How can an antibody recognize a surface where charged and greasy side chains sit side by side? This site, on a 2Fe-2S ferredoxin from Alphaproteobacteria, combines a strongly acidic helix with hydrophobic residues and neighboring loops. Every structure and binding outcome described here comes from prediction, and none has been measured.

Target: MAKITFVNRDGSETVVDARDGLSVMEVAIDNDVDIEAACEGSLACATCHMVVDSDWYDKLDPPSDEEEDMLDLAFGLTRTSRLTCQIRVSGAIDGLRVKLPDE

Starting antibody Fv: VH: QVQLVQSGAEVKKPGASVKVSCKASGYTFTTGLINWVRQATGQGLEWMGWMLMFLGETGYAQKFQGRVTMTRNTSISTAYMELSSLRSEDTAVYYCARREHGKDPDFRRALDVWGQGTTVTVSS VL: QSVLTQPPSVSAAPGQKVTISCSGSSSVVEKNPIYWYQQLPGTAPKLLIYSDSLRPSGIPDRFSGSKSGTSATLGITGLQTGDEADYYCGTVLIINGLVYVFGGGTKLTVL

Computed backbone of the complex, before any changes:
């Protein structure tokens, strides 16, 4: 279980108690957070891109080389950007905050 | 040391195709993007497209859409650019270039390693 | 009608300073990182500056980059005859995928 905060483009927050084993992308979709997720987590697109809060970025497992490569194609890329399909819910991420990229 | 070594010069007639190779060494070939950029004599740099190496996905410049094909052979760490229906205006030096993998996204998008270039001459 | 506009040439004497401009629209220059490449005669381009003002390892600090509004500038101090080259600014745009753009280039002559 982990509490995840999604910061929407208008600045409002969607706070979810998420079960282990889901990806952060899947939690976002299940709770109507406005992401495209075009490749449904297959790492064939960058549309599950979110900006990770700077206090949390270094606490996550580092991205794979493939995730970094796909992120380079993302609009609104930041130094703390991740593909949320690559982040699994666990107690280690309890309190995670992510923001939808501007657009 | 990351290095890109390209195939030798080509002379082609109009209407033919050319396939330029770019052999990579010093890094894991299936990481990053390889870009192709050309330069006609006395002219500037012109971006042709990129390939995302782990998936083989491509993004081509609009000008070359339909004439350019980028491929790779991962077993020999080699990328290819093929340009078809050649015209005299396609006479240029063709470069492969890549970004280095790293934490800074702005640096990752820079073209920091370049091949030596391949001169393609199209003449009748 | 380059997306990025550079003067076609500049010149200066050895030891002097020269600047090379790169301009475009707000959506191109102001909103995106600007890169600078040096191309010595007969060679491939070489990255000099990334992210407007940062130098990769091995680039001496007499090469500098800056950006103000819709104009980016490459500065070269202590000019040497070996700096005689073509200089290109460039950027990356996100338009349904990555699109790389380059300025038309500036020929630097050291007199």
């Amino acid at each position: 279980m982990a509490k995840i905060t999604f910061v929407n483009r208008d600045g409002s927050e969607t706070v979810v108690d998420a079960r282990d084993g889901l990806s952060v992308m899947e939690v976002a979709i299940d709770n109507d957070v406005d992401i495209e997720a075009a490749c449904e987590g297959s790492l064939a697109c960058a549309t599950c891109h979110m900006v990770v809060d700077s206090d949390w970025y270094d606490k996550l497992d580092p991205p794979s080389d493939e995730e970094e490569d796909m992120l380079d194609l993302a609009f609104g890329l930041t130094r703390t950007s991740r593909l949320t399909c690559q982040i699994r819910v666990s107690g280690a991420i309890d309190g995670l905050r992510v923001k939808l990229p501007d657009e | 040391q990351v290095q890109l070594v390209q195939s030798g010069a080509e002379v082609k007639k109009p209407g033919a195709s050319v396939k330029v190779s770019c052999k990579a060494s010093g890094y894991t070939f299936t990481t990053g993007l390889i870009n192709w950029v050309r330069q006609a004599t006395g002219q500037g740099l012109e971006w042709m497209g990129w390939m995302l190496m782990f998936l083989g996905e491509t993004g081509y410049a609009q000008k070359f859409q339909g004439r350019v094909t980028m491929t790779r052979n991962t077993s020999i760490s080699t990328a290819y650019m093929e340009l078809s229906s050649l015209r005299s205006e396609d006479t240029a030096v063709y470069y492969c270039a890549r970004r280095e993998h790293g934490k800074d996204p702005d640096f990752r998008r820079a073209l920091d390693v370049w091949g030596q270039g391949t001169t393609v001459t199209v003449s009748s | 009608q380059s997306v990025l506009t550079q003067p076609p040439s500049v010149s200066a004497a050895p030891g002097q300073k020269v600047t090379i401009s790169c301009s475009g629209s707000s959506s191109v220059v102001e909103k995106n990182p600007i890169y600078w490449y040096q191309q010595l005669p007969g060679t491939a381009p070489k990255l000099l500056i990334y992210s407007d003002s940062l130098r990769p390892s091995g680039i001496p600090d007499r090469f500098s980059g800056s950006k103000s509004g819709t104009s980016a500038t490459l500065g070269i101090t202590g000019l040497q005859t070996g700096d005689e080259a073509d200089y290109y600014c460039g950027t990356v745009l996100i338009i349904n995928g990555l699109v790389y753009v380059f300025g038309g280039g500036t020929k630097l002559t050291v007199l």

Heavy-chain and light-chain residues carry the prefixes H: and L:, while target residues carry none. Numbering is sequential along each chain. Each trial modifies the parent, meaning the best design so far.

## Trial 1: H:52, H:99, H:104

H:Leu52 rests against Asp69, H:Arg99 forms salt bridges with Asp69 and Asp72, and H:Asp104 pairs with Arg79. What follows from changing H:leucine 52 to aspartate, H:arginine 99 to tryptophan and H:aspartate 104 to glycine?

The variant is a far poorer predicted binder, with no reliable placement on the target. Removing a positive charge and adding a negative one beside the acidic helix probably contributes.

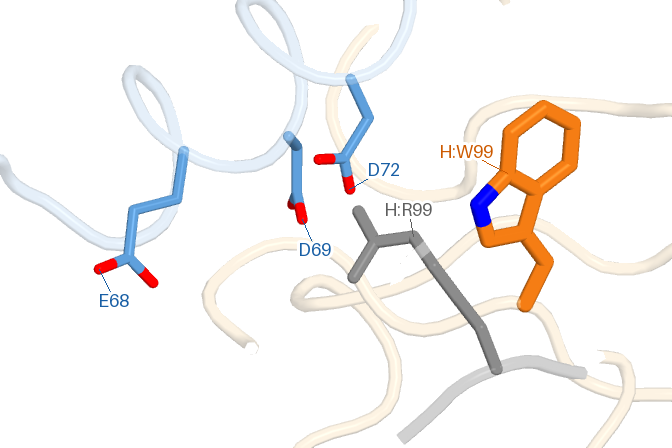
H:arginine 99 to tryptophan is overlaid on the parent's pose near Glu68, Asp69 and Asp72, with the old side chain gray, the new orange and target residues blue. Each close-up shows one of several predicted models, with close polar atoms joined by dashes; some don't hold up in repeat predictions, and the text doesn't count them.

## Trial 2: H:32, H:101, H:104

The H:Gly32 backbone hydrogen-bonds to Asp69, H:His101 touches Asp65 and hydrogen-bonds to Glu68 and Asp69, and H:Asp104 meets Arg79. What about H:glycine 32 to histidine, H:histidine 101 to aspartate and H:aspartate 104 to asparagine?

This set is computed to be strongly unfavorable. No dependable pose emerges, perhaps partly because the new aspartate would face several acids.

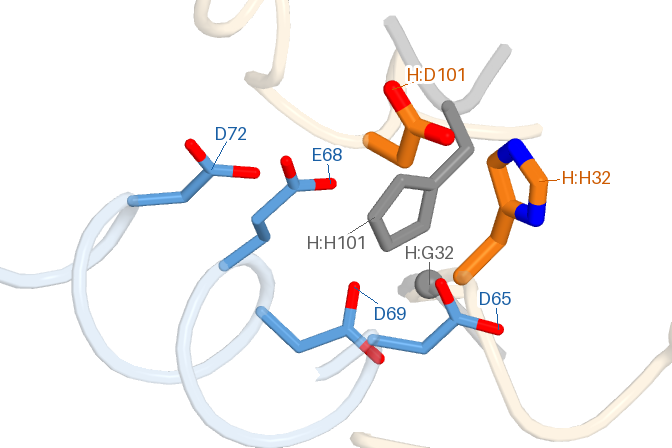
H:histidine 101 to aspartate and H:glycine 32 to histidine are overlaid near Asp65, Glu68 and Asp69.

## Trial 3: H:50, H:108, H:109

H:Trp50 contacts Leu73, H:Arg108 pairs with Asp72, and H:Arg109 hydrogen-bonds to the Asp72 and Ala74 backbone. How do H:tryptophan 50 to phenylalanine, H:arginine 108 to histidine and H:arginine 109 to serine fare?

By the score, the design is far inferior. Its pose is uncertain, and the three effects cannot be separated.

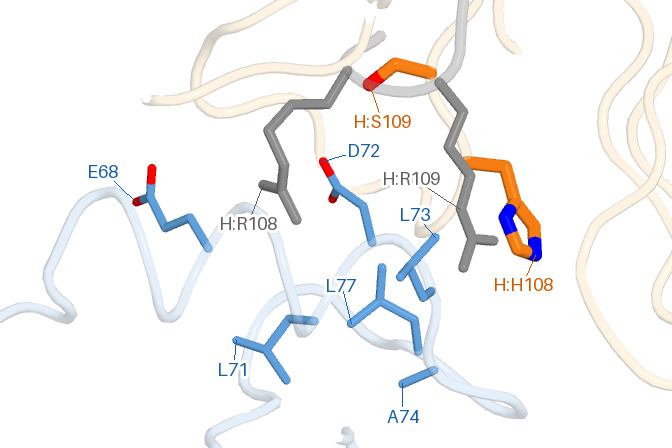
H:arginine 108 to histidine and H:arginine 109 to serine are overlaid near Asp72, Ala74 and Leu77.

## Trial 4: H:32

H:Gly32 reaches Asp69 through its backbone. What does H:glycine 32 to alanine do?

It gives a poorer predicted binder that cannot be confidently placed. Even a methyl group may crowd this approach or alter the loop's shape.

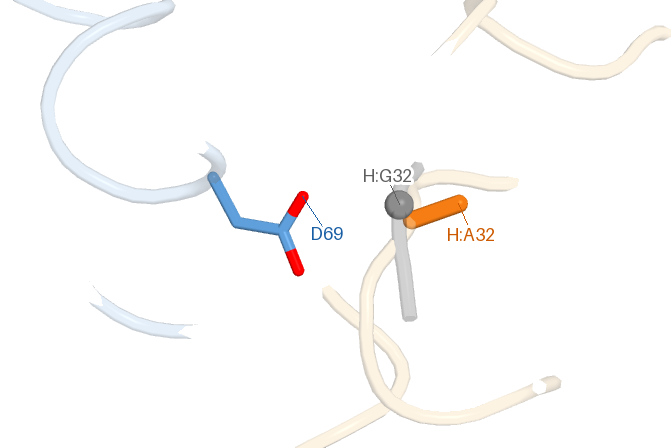
H:glycine 32 to alanine is overlaid beside Asp69.

## Trial 5: H:55

H:Leu55, in CDR-H2, lies against Ala44. What comes of H:leucine 55 to methionine?

The substitution is computed to be highly unfavorable and leaves the pose unresolved. Both residues are hydrophobic, so leucine's branched shape may be what matters.

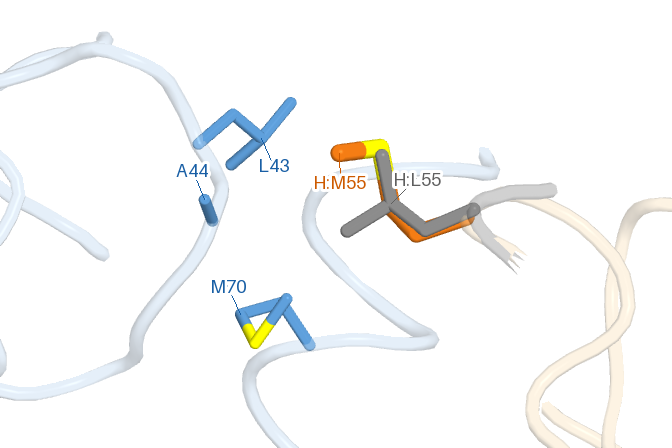
H:leucine 55 to methionine is overlaid near Leu43, Ala44 and Met70.

## Trial 6: H:102

H:Gly102, in CDR-H3, only grazes Glu68. How does H:glycine 102 to arginine compare?

It is superior by the score and becomes the parent. The new arginine makes no stable target contact, but H:Arg108 gains packing against Leu77 and hydrogen bonds to the Thr78 and Arg79 backbone. A reshaped loop or longer-range attraction to the acids could be responsible.

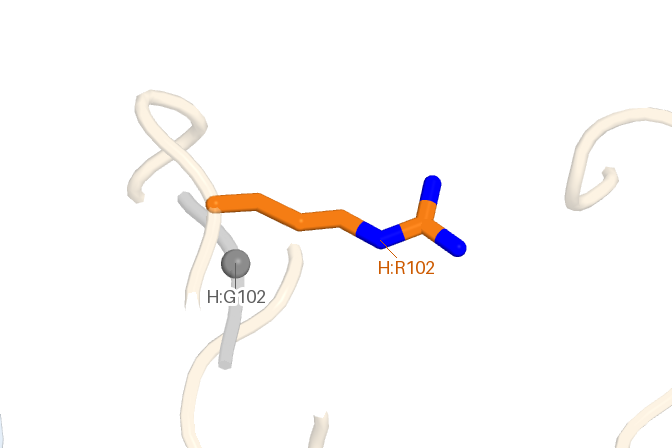
H:glycine 102 to arginine is shown with no target residue near enough to draw.

## Trial 7: H:32, H:99, H:108

H:Gly32 hydrogen-bonds to Asp69, H:Arg99 now pairs with Glu68 and Asp72, and H:Arg108 reaches Tyr57, Glu68 and Leu77 through Arg79. What happens with H:glycine 32 to arginine, H:arginine 99 to glycine and H:arginine 108 to tryptophan?

A much poorer predicted binder results, lacking a trustworthy pose. Crowding at H:32 and losing the H:Arg99 salt bridges are plausible causes.

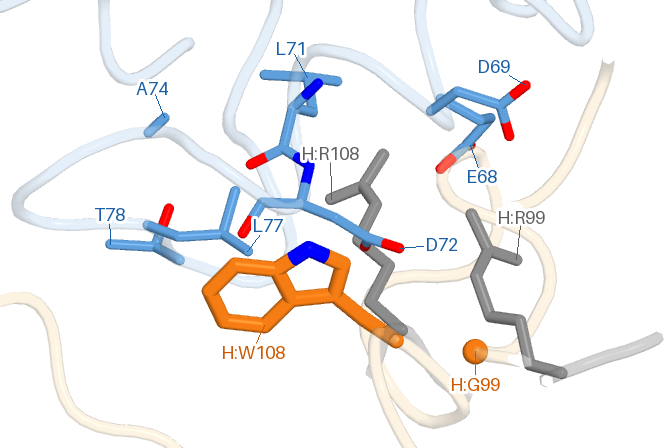
H:arginine 108 to tryptophan and H:arginine 99 to glycine are overlaid near Glu68, Asp69 and Asp72.

## Trial 8: H:52, H:99, L:94

H:Leu52 touches Asp69 and Met70, H:Arg99 bridges Glu68 and Asp72, and L:Ile94 meets Ala74 and Phe75. What of H:leucine 52 to threonine, H:arginine 99 to tyrosine and L:isoleucine 94 to methionine?

Together they are far inferior by the score. Methionine keeps both contacts, but threonine loses Met70 and tyrosine merely leans on Asp72. The missing charge at H:99 is a likely contributor.

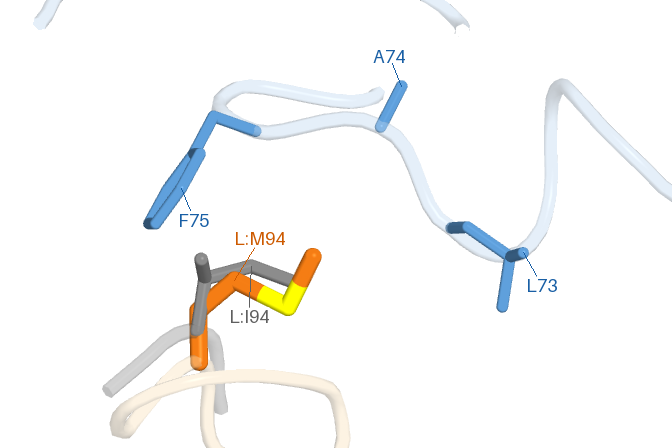
L:isoleucine 94 to methionine appears with Leu73, Ala74 and Phe75.

## Trial 9: H:50

H:Trp50, in CDR-H2, sits against Leu73. What is the effect of H:tryptophan 50 to tyrosine?

The result is a better predicted binder, and it is carried forward. Tyrosine retains Leu73, which L:Ile94 now also touches. The smaller ring may let both chains close around this leucine.

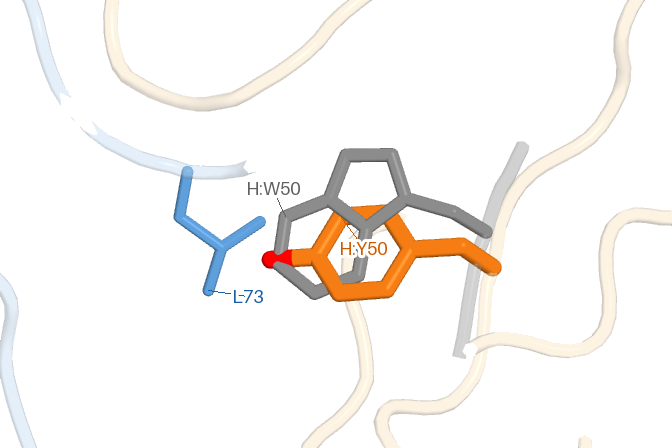
H:tryptophan 50 to tyrosine appears beside Leu73.

## Trial 10: H:31, H:55, H:108

H:Thr31 brushes Asp65 and Asp69, H:Leu55 contacts Ala44, and H:Arg108 engages Tyr57, Glu68, Leu77 and Thr78. Where do H:threonine 31 to tyrosine, H:leucine 55 to phenylalanine and H:arginine 108 to glutamate lead?

They are computed to be very unfavorable, with no convincing pose. Glutamate may repel Glu68, and the added rings may not fit.

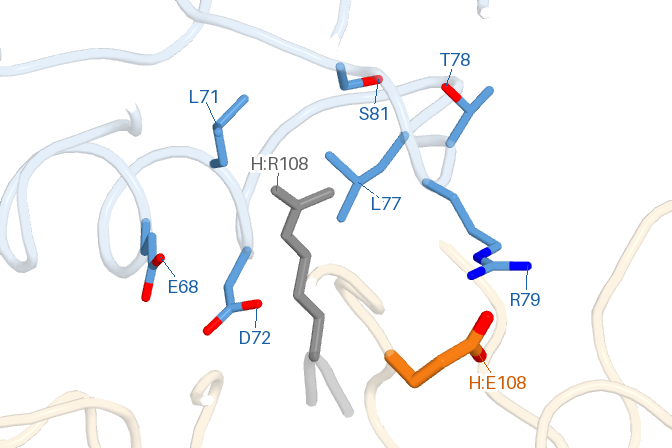
H:arginine 108 to glutamate appears with Glu68, Asp72, Leu77 and Thr78.

## Trial 11: H:50

H:Tyr50 rests on Leu73. How does the design respond to H:tyrosine 50 to arginine?

It becomes far inferior by the score. Arginine hydrogen-bonds to the Asp72 backbone, the antibody shifts, and H:Phe54 loses Leu43, Glu66 and Asp69. An aromatic ring probably suits Leu73 better than a flexible, charged chain.

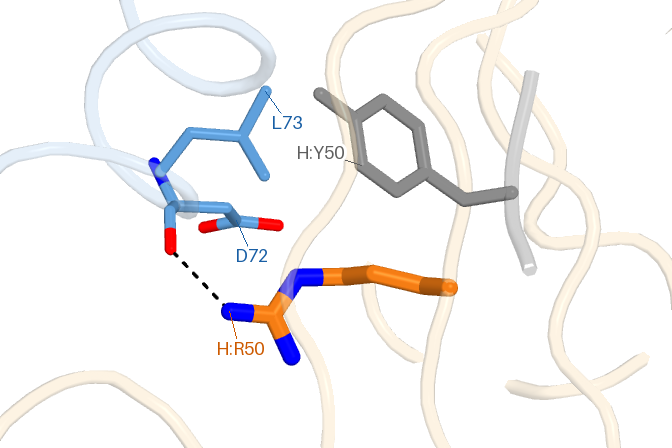
H:tyrosine 50 to arginine is drawn with Asp72 and Leu73.

## Trial 12: H:99, H:105, L:94

H:Arg99 pairs with Asp69 and Asp72, H:Pro105 touches Tyr57 and Arg79, and L:Ile94 spans Leu73 through Phe75. What results from H:arginine 99 to glycine, H:proline 105 to lysine and L:isoleucine 94 to valine?

This is a far poorer predicted binder. In a shifted pose, glycine has no lasting contact, lysine scarcely reaches Arg79, and valine keeps only Phe75. Lost salt bridges and reduced packing may both contribute.

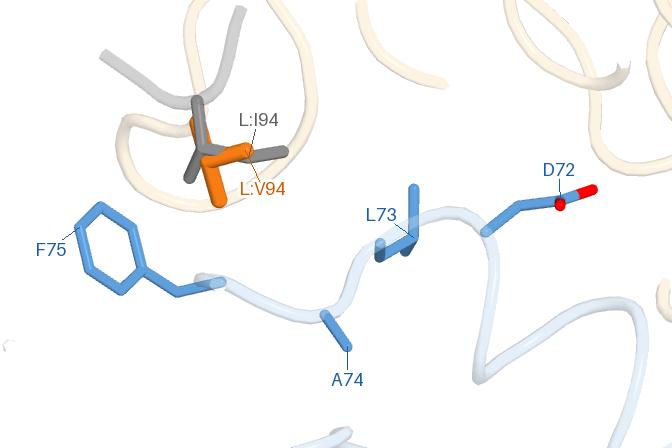
L:isoleucine 94 to valine is drawn with Leu73, Ala74 and Phe75.

## Trial 13: H:105

H:Pro105 lies against Tyr57 and Arg79. What does H:proline 105 to tyrosine bring?

The score is essentially level, so the parent stays. Tyrosine lies along Leu77 through Arg79 and hydrogen-bonds to the Leu77 backbone, while H:Arg108 trades its Tyr57 and Thr78 bonds for new contacts with Glu68 and Asp72. Gains and losses seem to cancel.

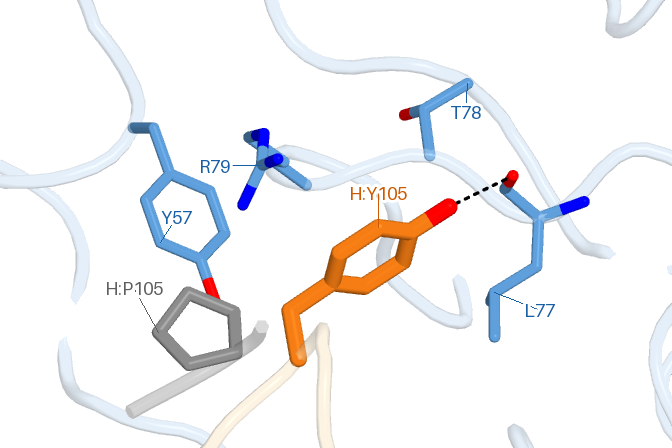
H:proline 105 to tyrosine appears with Tyr57, Leu77, Thr78 and Arg79.

## Trial 14: H:109

H:Arg109 hydrogen-bonds to the Asp72 and Ala74 backbone and presses against Asp72 and Leu77. How does H:arginine 109 to isoleucine fare?

It is computed to be strongly unfavorable. Only the Asp72 packing survives. Isoleucine's side chain cannot donate hydrogen bonds, which likely explains the decline.

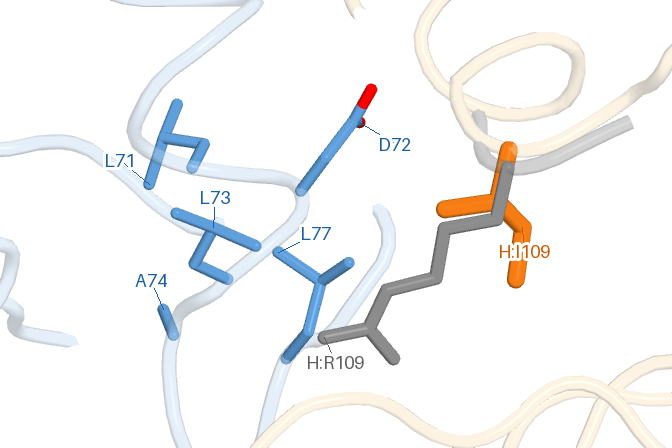
H:arginine 109 to isoleucine is drawn with Asp72, Ala74 and Leu77.

## Trial 15: H:108

H:Arg108 pairs with Glu68, touches Leu77, and hydrogen-bonds to Tyr57 and the Thr78 backbone. What follows from H:arginine 108 to leucine?

Predicted binding is about unchanged, and the parent is kept. Leucine nestles against Glu68 and Leu77, while H:Arg99 picks up a Glu68 salt bridge, possibly compensating for the lost one.

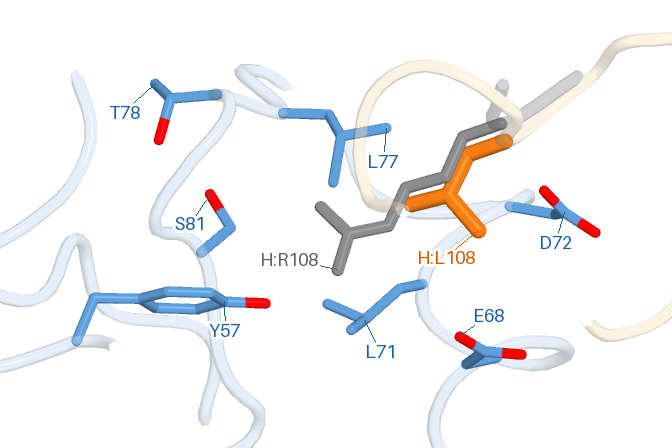
H:arginine 108 to leucine appears with Tyr57, Glu68, Leu77 and Thr78.

## Trial 16: H:50, H:106, L:98

H:Tyr50 contacts Leu73, H:Asp106 pairs with Arg79, and L:Leu98 touches Asp72 and Leu73. What about H:tyrosine 50 to arginine, H:aspartate 106 to serine and L:leucine 98 to aspartate?

The combination is inferior by the score. Serine offers Arg79 a hydrogen bond in place of a salt bridge. Both new charged residues lie against Leu73, probably a poor match for its hydrocarbon surface.

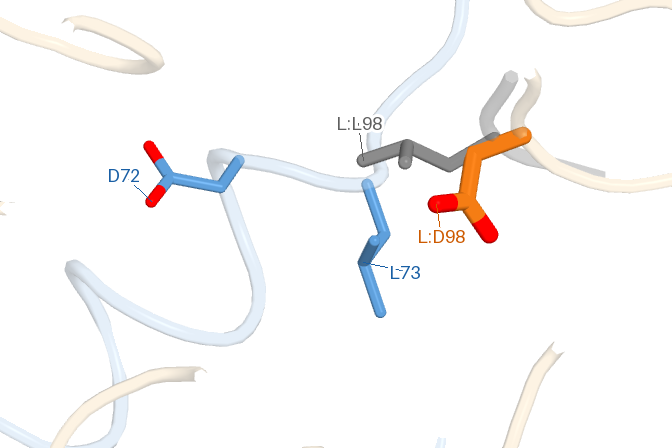
L:leucine 98 to aspartate is drawn with Asp72 and Leu73.

## Trial 17: H:50, H:57, L:98

H:Tyr50 meets Leu73, H:Glu57 skims Ala44 and Leu73, and L:Leu98 contacts Asp72 and Leu73. How do H:tyrosine 50 to phenylalanine, H:glutamate 57 to proline and L:leucine 98 to valine compare?

They yield a much poorer predicted binder. Phenylalanine touches Asp72 and Leu73, proline touches Met70 and Leu73, and valine forms a backbone hydrogen bond with Asp72. However, the pose moves, separating H:Gly32 from Asp69 and H:Phe54 from Leu43 and Glu66, which may outweigh those contacts.

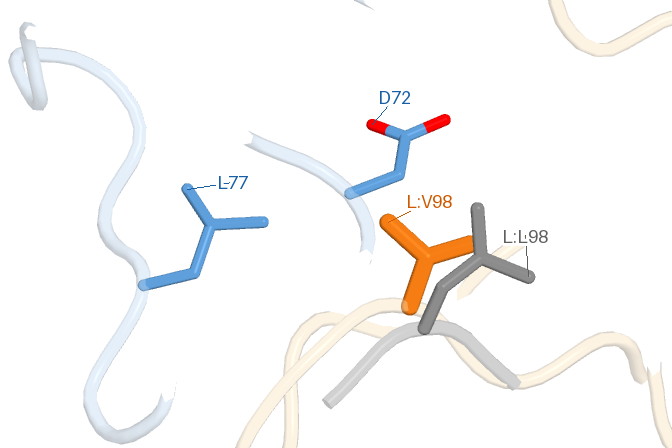
L:leucine 98 to valine appears near Asp72 and Leu77, with the parent overlaid on the variant's pose.

## Trial 18: L:94, L:96, L:100

In CDR-L3, L:Ile94 covers Leu73 through Phe75, while L:Asn96 and L:Tyr100 have no consistent target contact. What happens with L:isoleucine 94 to tyrosine, L:asparagine 96 to serine and L:tyrosine 100 to arginine?

The set is computed to be favorable, and all three are kept. Only L:Tyr94 steadily touches the target, at Ala74 and Phe75. Elsewhere, H:Leu33 gains Leu73, H:His101 adds packing against Asp69, and the H:Arg109 backbone hydrogen-bonds to Asp72, although H:Phe54 loses Asp69. The benefit may be indirect, and no single substitution can claim it.

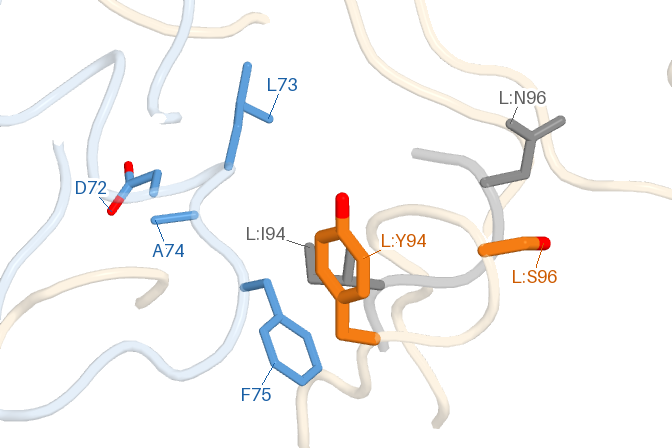
L:isoleucine 94 to tyrosine and L:asparagine 96 to serine appear with Leu73, Ala74 and Phe75.

## What the target wants

The best design, far superior to the start by the score, carries H:Tyr50, H:Arg102, L:Tyr94, L:Ser96 and L:Arg100, and its interface is confidently predicted.

Final design: VH: QVQLVQSGAEVKKPGASVKVSCKASGYTFTTGLINWVRQATGQGLEWMGYMLMFLGETGYAQKFQGRVTMTRNTSISTAYMELSSLRSEDTAVYYCARREHRKDPDFRRALDVWGQGTTVTVSS VL: QSVLTQPPSVSAAPGQKVTISCSGSSSVVEKNPIYWYQQLPGTAPKLLIYSDSLRPSGIPDRFSGSKSGTSATLGITGLQTGDEADYYCGTVLYISGLVRVFGGGTKLTVL

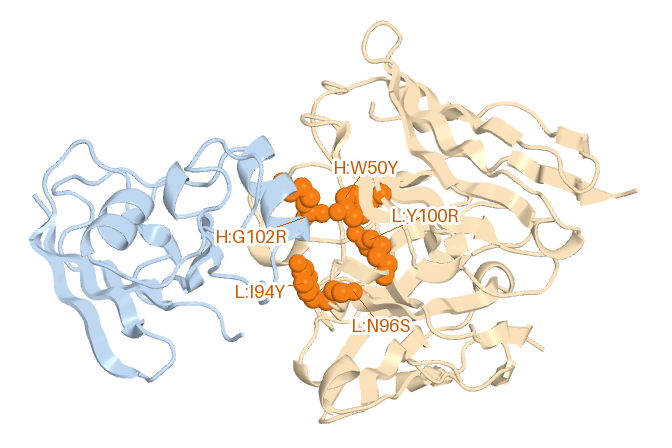
The whole complex shows the target pale blue and the antibody pale orange, with side chains that differ from the start as orange spheres.

Along the acidic helix, the predictions favor positive charge and hydrogen-bond donors: H:Arg99 for Asp69 and Asp72, H:His101 and a tiny H:Gly32 for Asp69, and H:Arg109 for the target's backbone. H:Asp106 complements Arg79. The evidence for H:99, H:101 and H:106 comes only from combined substitutions, whereas arginine at H:102 helps on its own without steady contact.

On the hydrophobic surface, they favor tyrosine at H:50 against Leu73 and leucine at H:55 against Ala44, with H:Leu33, H:Leu52, H:Phe54, L:Tyr94 and L:Leu98 completing the packing. There is latitude for tyrosine at H:105 or leucine at H:108.

The predictions argue against enlarging H:Gly32, replacing H:Leu55 or H:Arg109, and putting charge against Leu73. With less certainty, they also disfavor removing H:Arg99 or pointing new acids at the helix.